What makes a better minibinder for a Flavobacteriales phospholipase/carboxylesterase/thioesterase domain-containing protein

Target sequence: MNKLPFFYIHRKSNLIDTPSPLLIMVHGYGSNENDLFSFAKALPDELTIISIRGDVDIQGIGFGWYDITMNLNGDKIYDIPKAIQSRDKVANCIDRCIDIFNIDKDNVTLMGFSQGSILINAVALTYPEKVKNIISLSGAIDPSIINLSKKSLKNLSFYISHGTLDEVLPFDLSKRSLKFLDENNLNYVFEDFPIGHGVSPENIKSMLNWIVKRLA

Starting binder sequence: MVTEEEVFKNFDEVMEKIGEVKGEPFSEERKEKILKRLKEDPTFRKIFVFYFGLLLKYKNKAVFLL

A model of the two together, with the target as the first chain:
């Protein structure tokens, strides 16, 4: 198999003839592969960066990984079966990247925002042997799409950030996510910022400092 | 929270900002089709206002992650 299961864009590693660490970017609902990739120039040059596009067309506006609708009360309804399929498809994408891009298979980072963050957390917790670092921006741990692995979770390290004023995924979701991580003895760093649903320059700087240390 | 009224009033601005995230602008024809659907489909309208209406609050591309 010589291609990825998603449309993608790519930044090559500066490493020559040496397996590189991999970073896969997973965008939010209604966005695309260009969004998080705007940070690529600031990320460590040794990374092979792959930014993938969700396969759900959000009404011609952008892309997602699973659909979201609302009931009459304003409650969000998620397409859980599709989210599980997308979780597994991203896990397969990791394997394809390793086959194609001369990747150090023990040094895979997933980076996601919002819906993408929720999805990559599920990938890592279901398939911990495939992932080392998780950069979870303005997301959550959603047990409904996780098949929590019986394998060791000790190799996982999470960077988690959230806006205290987030109107899309309320800040209290981060507290529940941290409780889940604590209960499962997972390694994480948590940062909050006085912003809404997004990633501020200070948030980006904090995340960059973290991943630089993780790759050193 | 951005209202439906604010999104309709500022529809061109919302679409311009989505186009910036996507890396290409929407044609006028596509904007008209989306606007018609916003008026006709209450479920689509609620989702659009909730997720894309936030773009009216943000001035910086790095803060506009969707």
């Amino acid at each position: 198999m010589n291609k990825l299961p998603f449309f993608y864009i790519h930044r090559k590693s500066n490493l020559i003839d040496t397996p590189s660490p991999l970073l896969i970017m997973v965008h939010g609902y209604g966005s695309n592969e260009n969004d998080l990739f705007s940070f690529a120039k600031a990320l460590p040059d040794e990374l092979t960066i792959i930014s993938i596009r969700g396969d759900v067309d959000i009404q011609g506006i952008g892309f997602g990984w699973y659909d979201i609708t609302m009931n009459l009360n304003g409650d969000k309804i998620y397409d859980i079966p599709k989210a599980i399929q997308s979780r597994d498809k991203v896990a397969n994408c990791i394997d394809r990247c390793i086959d194609i891009f001369n990747i150090d298979k023990d040094n895979v980072t997933l980076m996601g925002f919002s819906q993408g963050s929720i999805l990559i957390n599920a990938v890592a917790l279901t398939y911990p042997e495939k992932v080392k670092n998780i950069i979870s921006l303005s997301g959550a741990i959603d047990p409904s799409i996780i098949n929590l692995s019986k394998k060791s979770l000790k190799n996982l390290s999470f960077y988690i950030s959230h806006g205290t004023l987030d109107e899309v995924l309320p800040f209290d979701l981060s507290k529940r996510s941290l409780k889940f991580l604590d209960e499962n003895n997972l390694n994480y760093v948590f940062e909050d910022f006085p912003i809404g649903h997004g990633v501020s320059p200070e948030n980006i700087k904090s995340m960059l400092n973290w991943i630089v240390k993780r790759l050193a | 929270m951005v209202t439906e009224e604010e999104v309709f009033k500022n529809f061109d601005e919302v679409m311009e900002k989505i186009g910036e995230v996507k890396g290409e602008p929407f044609s006028e024809e596509r904007k008209e089709k989306i606007l018609k659907r916003l008026k006709e489909d209450p479920t689509f309208r609620k989702i659009f206002v909730f997720y894309f209406g936030l773009l009216l609050k943000y001035k910086n591309k790095a803060v506009f992650l969707l």

All structures and outcomes here are computed rather than measured, and each effect is judged at the predicted interface between the two proteins.

1. The starting binder is the first working design, and its I18, in helix 1, rests against the target's I61. What does I18->V do? Result: The substitution is expected to hurt, and the candidate has no reliable predicted placement on the target. Valine is one carbon shorter than isoleucine, so it may fail to reach I61. I18 stays.

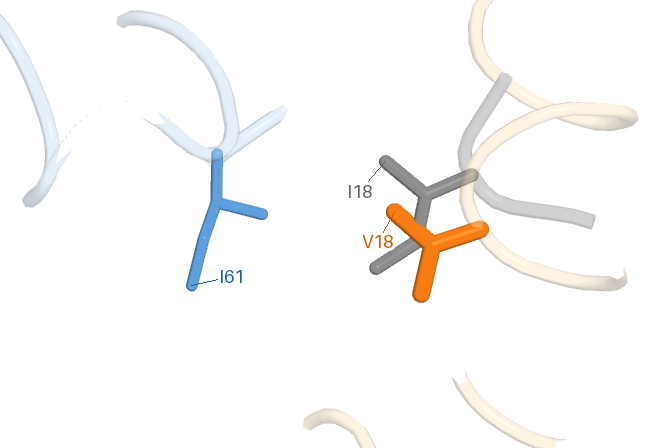
I18->V is shown beside the target's I61, with the old side chain in gray, the new one in orange and target residues in blue. Throughout, dashed lines are the polar contacts of just the one model drawn; some don't hold up in repeat predictions, and the text doesn't count them.

2. The binder's F26, in the loop after helix 1, also leans on the target's I61. How does F26->M compare? Result: This candidate is predicted to bind more weakly, and its position on the target is uncertain. Methionine is hydrophobic but flexible, and probably covers I61 less well than a broad, rigid ring. F26 is retained.

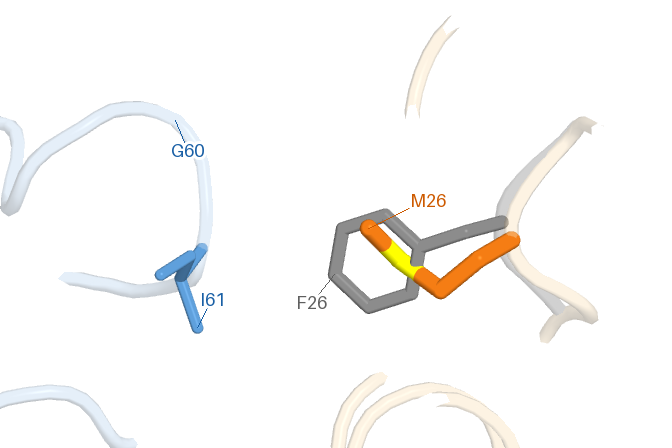
F26->M is shown with the target's G60 and I61.

3. In helix 3, the binder's K46 only grazes the target's M70, N71 and L72. What follows from K46->G? Result: The candidate ranks about the same. G46 still brushes M70, while the binder's F50 loses its contact with that residue. The lysine side chain seems to add little at this edge of the interface. The working design is unchanged.

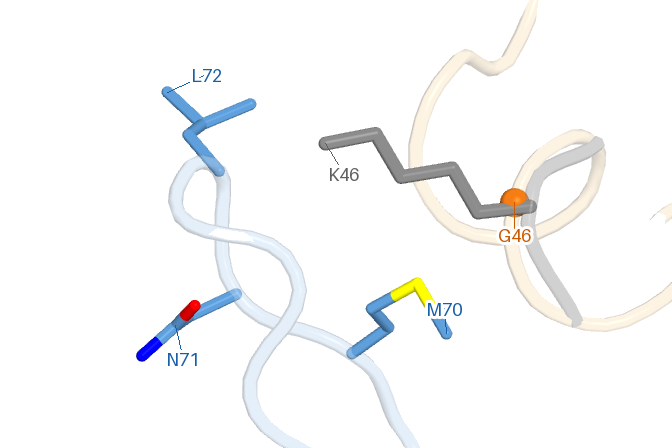
K46->G is shown with the target's M70, N71 and L72.

4. The binder's V21, in helix 1, sits against the target's D35. How does V21->L fare? Result: A weaker binder is expected, with no dependable model of the complex. Leucine is longer and branches farther from the backbone, so it may crowd a spot that suits compact valine, although there are no contacts to confirm this. V21 stays.

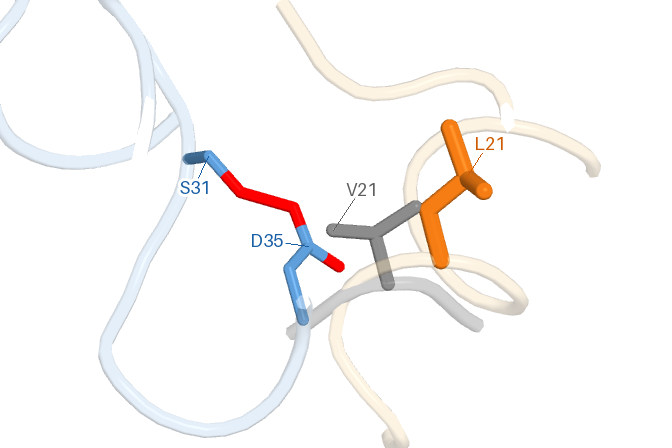
V21->L is shown with the target's S31 and D35.

5. The binder's R37, in helix 2, hydrogen-bonds to the target's Q59, and its I47, in helix 3, lies against the target's I68, T69 and M70. What happens with R37->Y and I47->D together? Result: The pair is predicted to diminish binding greatly, and the candidate cannot be placed with confidence. Putting a charged aspartate against largely nonpolar residues is a plausible cause, but the arginine's hydrogen bond may matter too, and the effects cannot be separated. Neither substitution is kept.

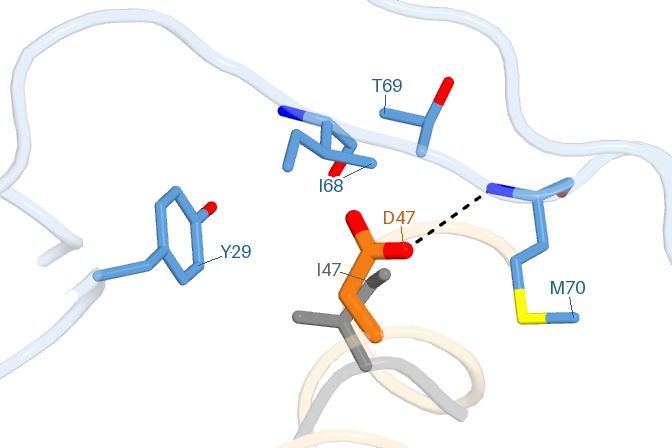
I47->D is shown with the target's Y29, I68, T69 and M70.

6. Near the end of helix 3, the binder's K57 forms a salt bridge with the target's E167. What is the effect of K57->G? Result: The candidate ranks worse and has no clear binding orientation. Glycine cannot pair with the glutamate and may also loosen the helix end, either of which could explain the decline. K57 remains.

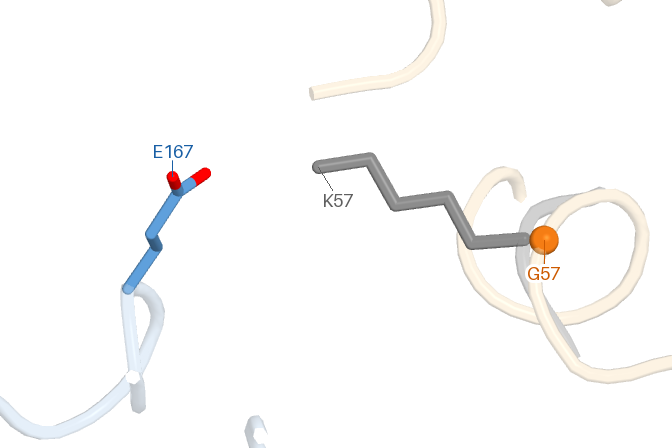
K57->G is shown with the target's E167.

7. The binder's I18 touches the target's I61, while V63, in the binder's C-terminal loop, just skims the target's H197, G198, V199 and S200. How does a candidate with I18->L and V63->Y compare? Result: It is predicted to bind more tightly. L18 keeps the I61 contact, and Y63 lies against the target's S200 and P201 while forming a backbone-to-backbone hydrogen bond with V199. The binder's F52 also gains contact with the target's Y29. Aromatic rings often sit well on proline, which could explain the gain, but neither substitution is tested alone. Both enter the working design.

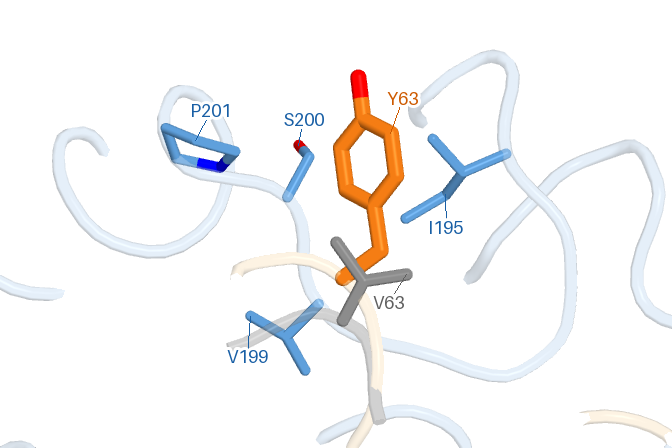
V63->Y is shown with the target's I195, V199, S200 and P201.

8. The binder's last residue, L66, touches the target's S31, and its backbone hydrogen-bonds to the target's D35 and to the backbone of G28. What does L66->F do? Result: This is expected to be a much weaker binder. F66 still touches S31, but both hydrogen bonds disappear. Elsewhere, the binder's F52 loses the target's Y29, and its L54 picks up V168. The bulkier ring probably shifts the end of the chain out of position for those backbone bonds. L66 stays.

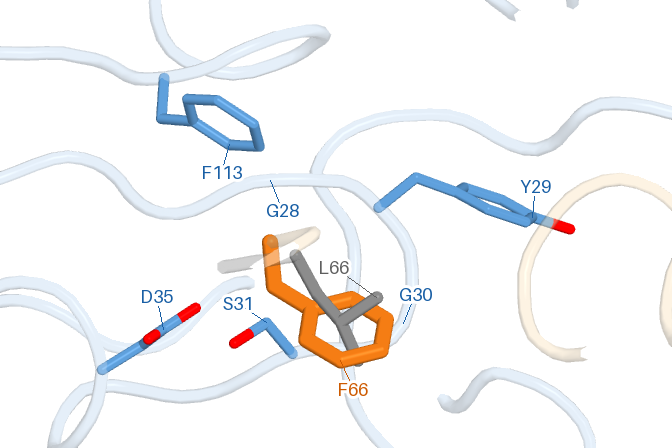
L66->F is shown with the target's G28, Y29, G30, S31, D35 and F113.

9. The binder's L18 contacts the target's I61, and its Y58, just past helix 3, hydrogen-bonds to the backbone of the target's H197. What comes of L18->I with Y58->S? Result: The candidate ranks far worse. I18 still meets I61, but S58 makes no lasting contact with the target. The binder's I47 and F52 both lose the target's Y29, and new contacts from its K22 and L54 do not compensate. Serine is probably too short to reach H197, though the return to isoleucine may share the blame. Both substitutions are dropped.

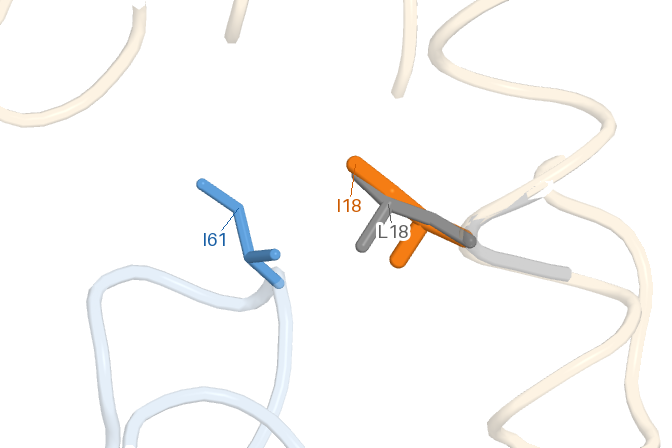
L18->I is shown with the target's I61.

10. The binder's Y63 lies on the target's S200 and P201 and shares a backbone hydrogen bond with V199. How does Y63->R fare? Result: Binding is predicted to be weaker. R63 gives up these contacts and hydrogen-bonds to the target's S38 instead. That polar link appears to be a poor trade for a ring seated on proline and a backbone held in place. The working design keeps Y63.

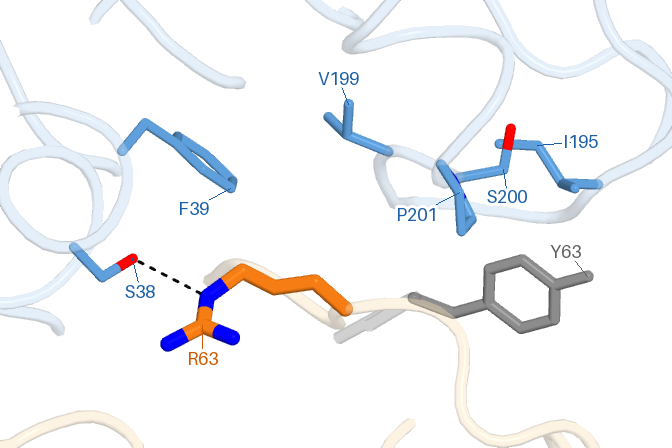
Y63->R is shown with the target's S38, F39, I195, V199, S200 and P201.

11. The binder's L18 sits on the target's I61, and its loop residue A62 makes only faint contact with the target's V199 and P201. What do L18->M and A62->R do together? Result: They are expected to hurt. M18 keeps the I61 contact, and R62 reaches the target's F39 and I204 and forms a backbone hydrogen bond with V199, while the binder's I47 loses the target's Y29. The added contacts do not explain the decline. A charge among nonpolar side chains could be costly, as could methionine's flexibility. Neither substitution is carried forward.

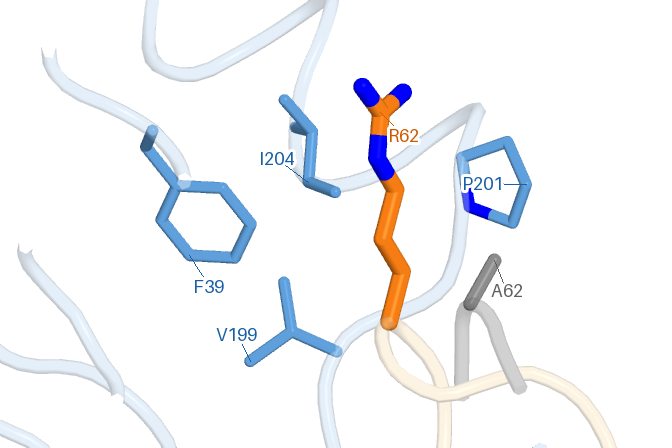
A62->R is shown with the target's F39, V199, P201 and I204.

12. The binder's F26, in a loop, and F48, in helix 3, both press on the target's I61. What is the outcome of F26->A with F48->Q? Result: A far weaker binder is expected, and no trustworthy arrangement of the complex emerges. One ring shrinks to a methyl group and the other gives way to a polar side chain, which probably strips away much of the hydrophobic cover around I61. The share due to each is unknown. Both phenylalanines stay.

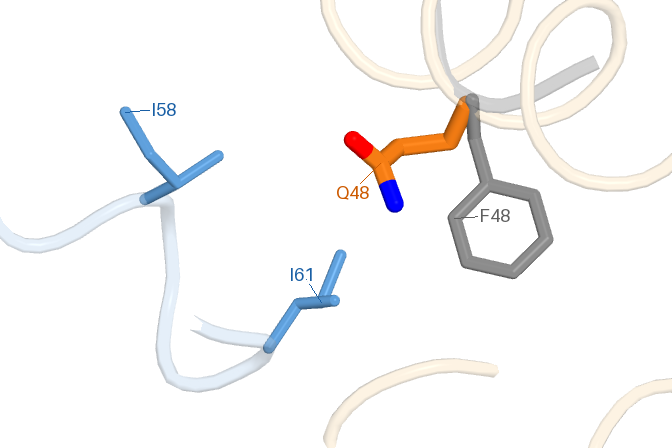
F48->Q is laid onto the working design's pose, with the target's I58 and I61.

13. The binder's K22, in helix 1, uses its backbone to hydrogen-bond to the target's N32 and N34. What does K22->Q change? Result: The substitution is predicted to boost binding. Q22 preserves those bonds, rests against N32, and adds side-chain hydrogen bonds to the backbone of the target's G30 and I61. Its neutral amide can both donate and accept hydrogen bonds, which likely helps it bridge these two stretches of the target. Q22 joins the working design.

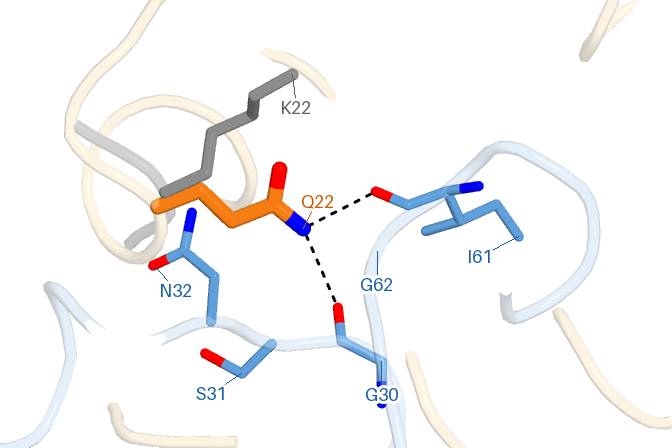
K22->Q is shown with the target's G30, S31, N32, I61 and G62.

14. In helix 3, the binder's F44 lies against the target's Q59 and I61. How does F44->W compare? Result: The candidate ranks better. W44 holds both contacts and extends to the target's I58, and the binder's I34 now meets I61 as well. The larger ring system seems to cover this mostly hydrophobic patch more fully. The working design takes on W44.

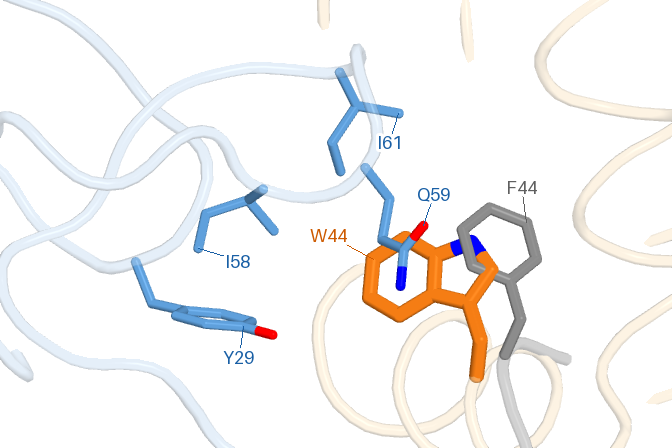
F44->W is shown with the target's Y29, I58, Q59 and I61.

15. The binder's loop residue G23 lies at the fringe of the target's N34, and its R37, in helix 2, now only brushes the target's Q59. What follows from G23->Y with R37->T? Result: Predicted binding is essentially unchanged. Y23 settles against the target's N34 and S38, T37 has no persistent contact, and the binder's V21 loses the target's D35. Gains and losses may cancel, or both positions may matter little. Arginine at least appears dispensable in this setting, which points tentatively to I47->D as the main problem in candidate 5. Neither substitution is adopted.

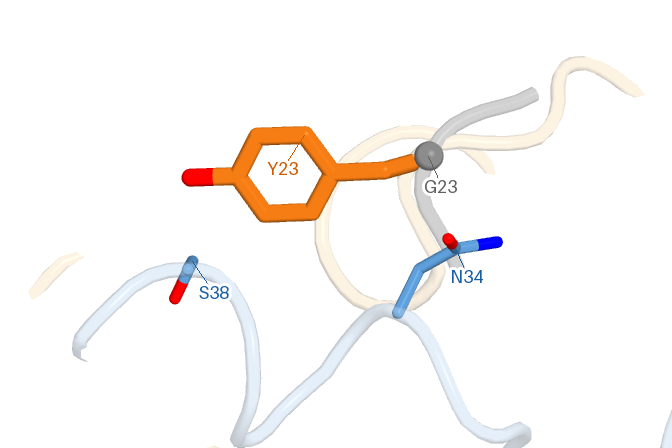
G23->Y is shown with the target's N34 and S38.

16. The binder's L54, in helix 3, rests on the target's H197. What does L54->A do? Result: The candidate ranks about level with the working design. A54 has no steady contact with the target, but the binder's Y58 now leans on H197 and may make up for the missing leucine. L54 is left in place.

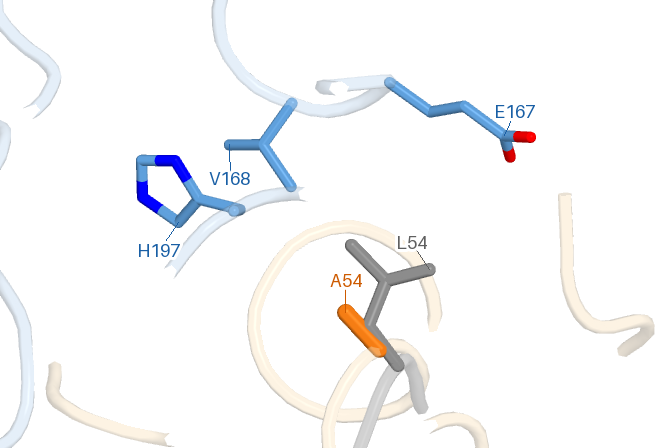
L54->A is shown with the target's E167, V168 and H197.

The best design overall is candidate 14, which carries I18->L, K22->Q, F44->W and V63->Y. It ranks far better than the starting binder, and its interface is predicted with confidence.

Final binder sequence: MVTEEEVFKNFDEVMEKLGEVQGEPFSEERKEKILKRLKEDPTWRKIFVFYFGLLLKYKNKAYFLL

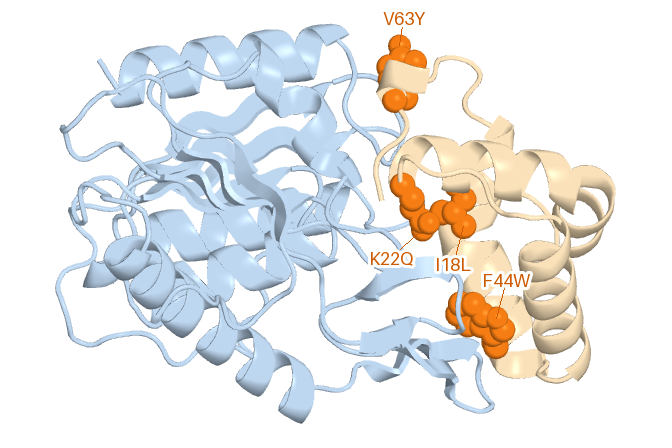
The whole final complex is shown with the target in pale blue, the binder in pale orange and the side chains that differ from the start as orange spheres.

The predictions favor a hydrophobic enclosure around the target's I61, built from the binder's L18, F26, I34, W44, F48 and F52, with tryptophan at 44 also reaching the target's I58. Beside this patch they favor compact valine at binder position 21 and glutamine at 22 to hydrogen-bond to the target's backbone. Along helix 3, the binder's I47, F50 and Y51 cover the surface formed by the target's Y29, I68 to M70, K76 and V168, although F50 and Y51 are never varied.

Toward the binder's C-terminus, the predictions favor lysine at 57 opposite the target's E167, tyrosine at 63 over P201, and leucine at 66, whose backbone bonds to G28 and D35. Tyrosine at 58, which reaches H197, also looks worth keeping. Binder positions 46 and 54 appear tolerant, and 23 and 37 may be too.

The predictions argue against valine at binder position 18, methionine at 26, extra bulk at 21 or 66, glycine at 57 and arginine at 63. With less certainty, since the evidence comes from paired substitutions, they also disfavor charged or polar side chains at 47, 48 and 62, where the binder meets nonpolar parts of the target.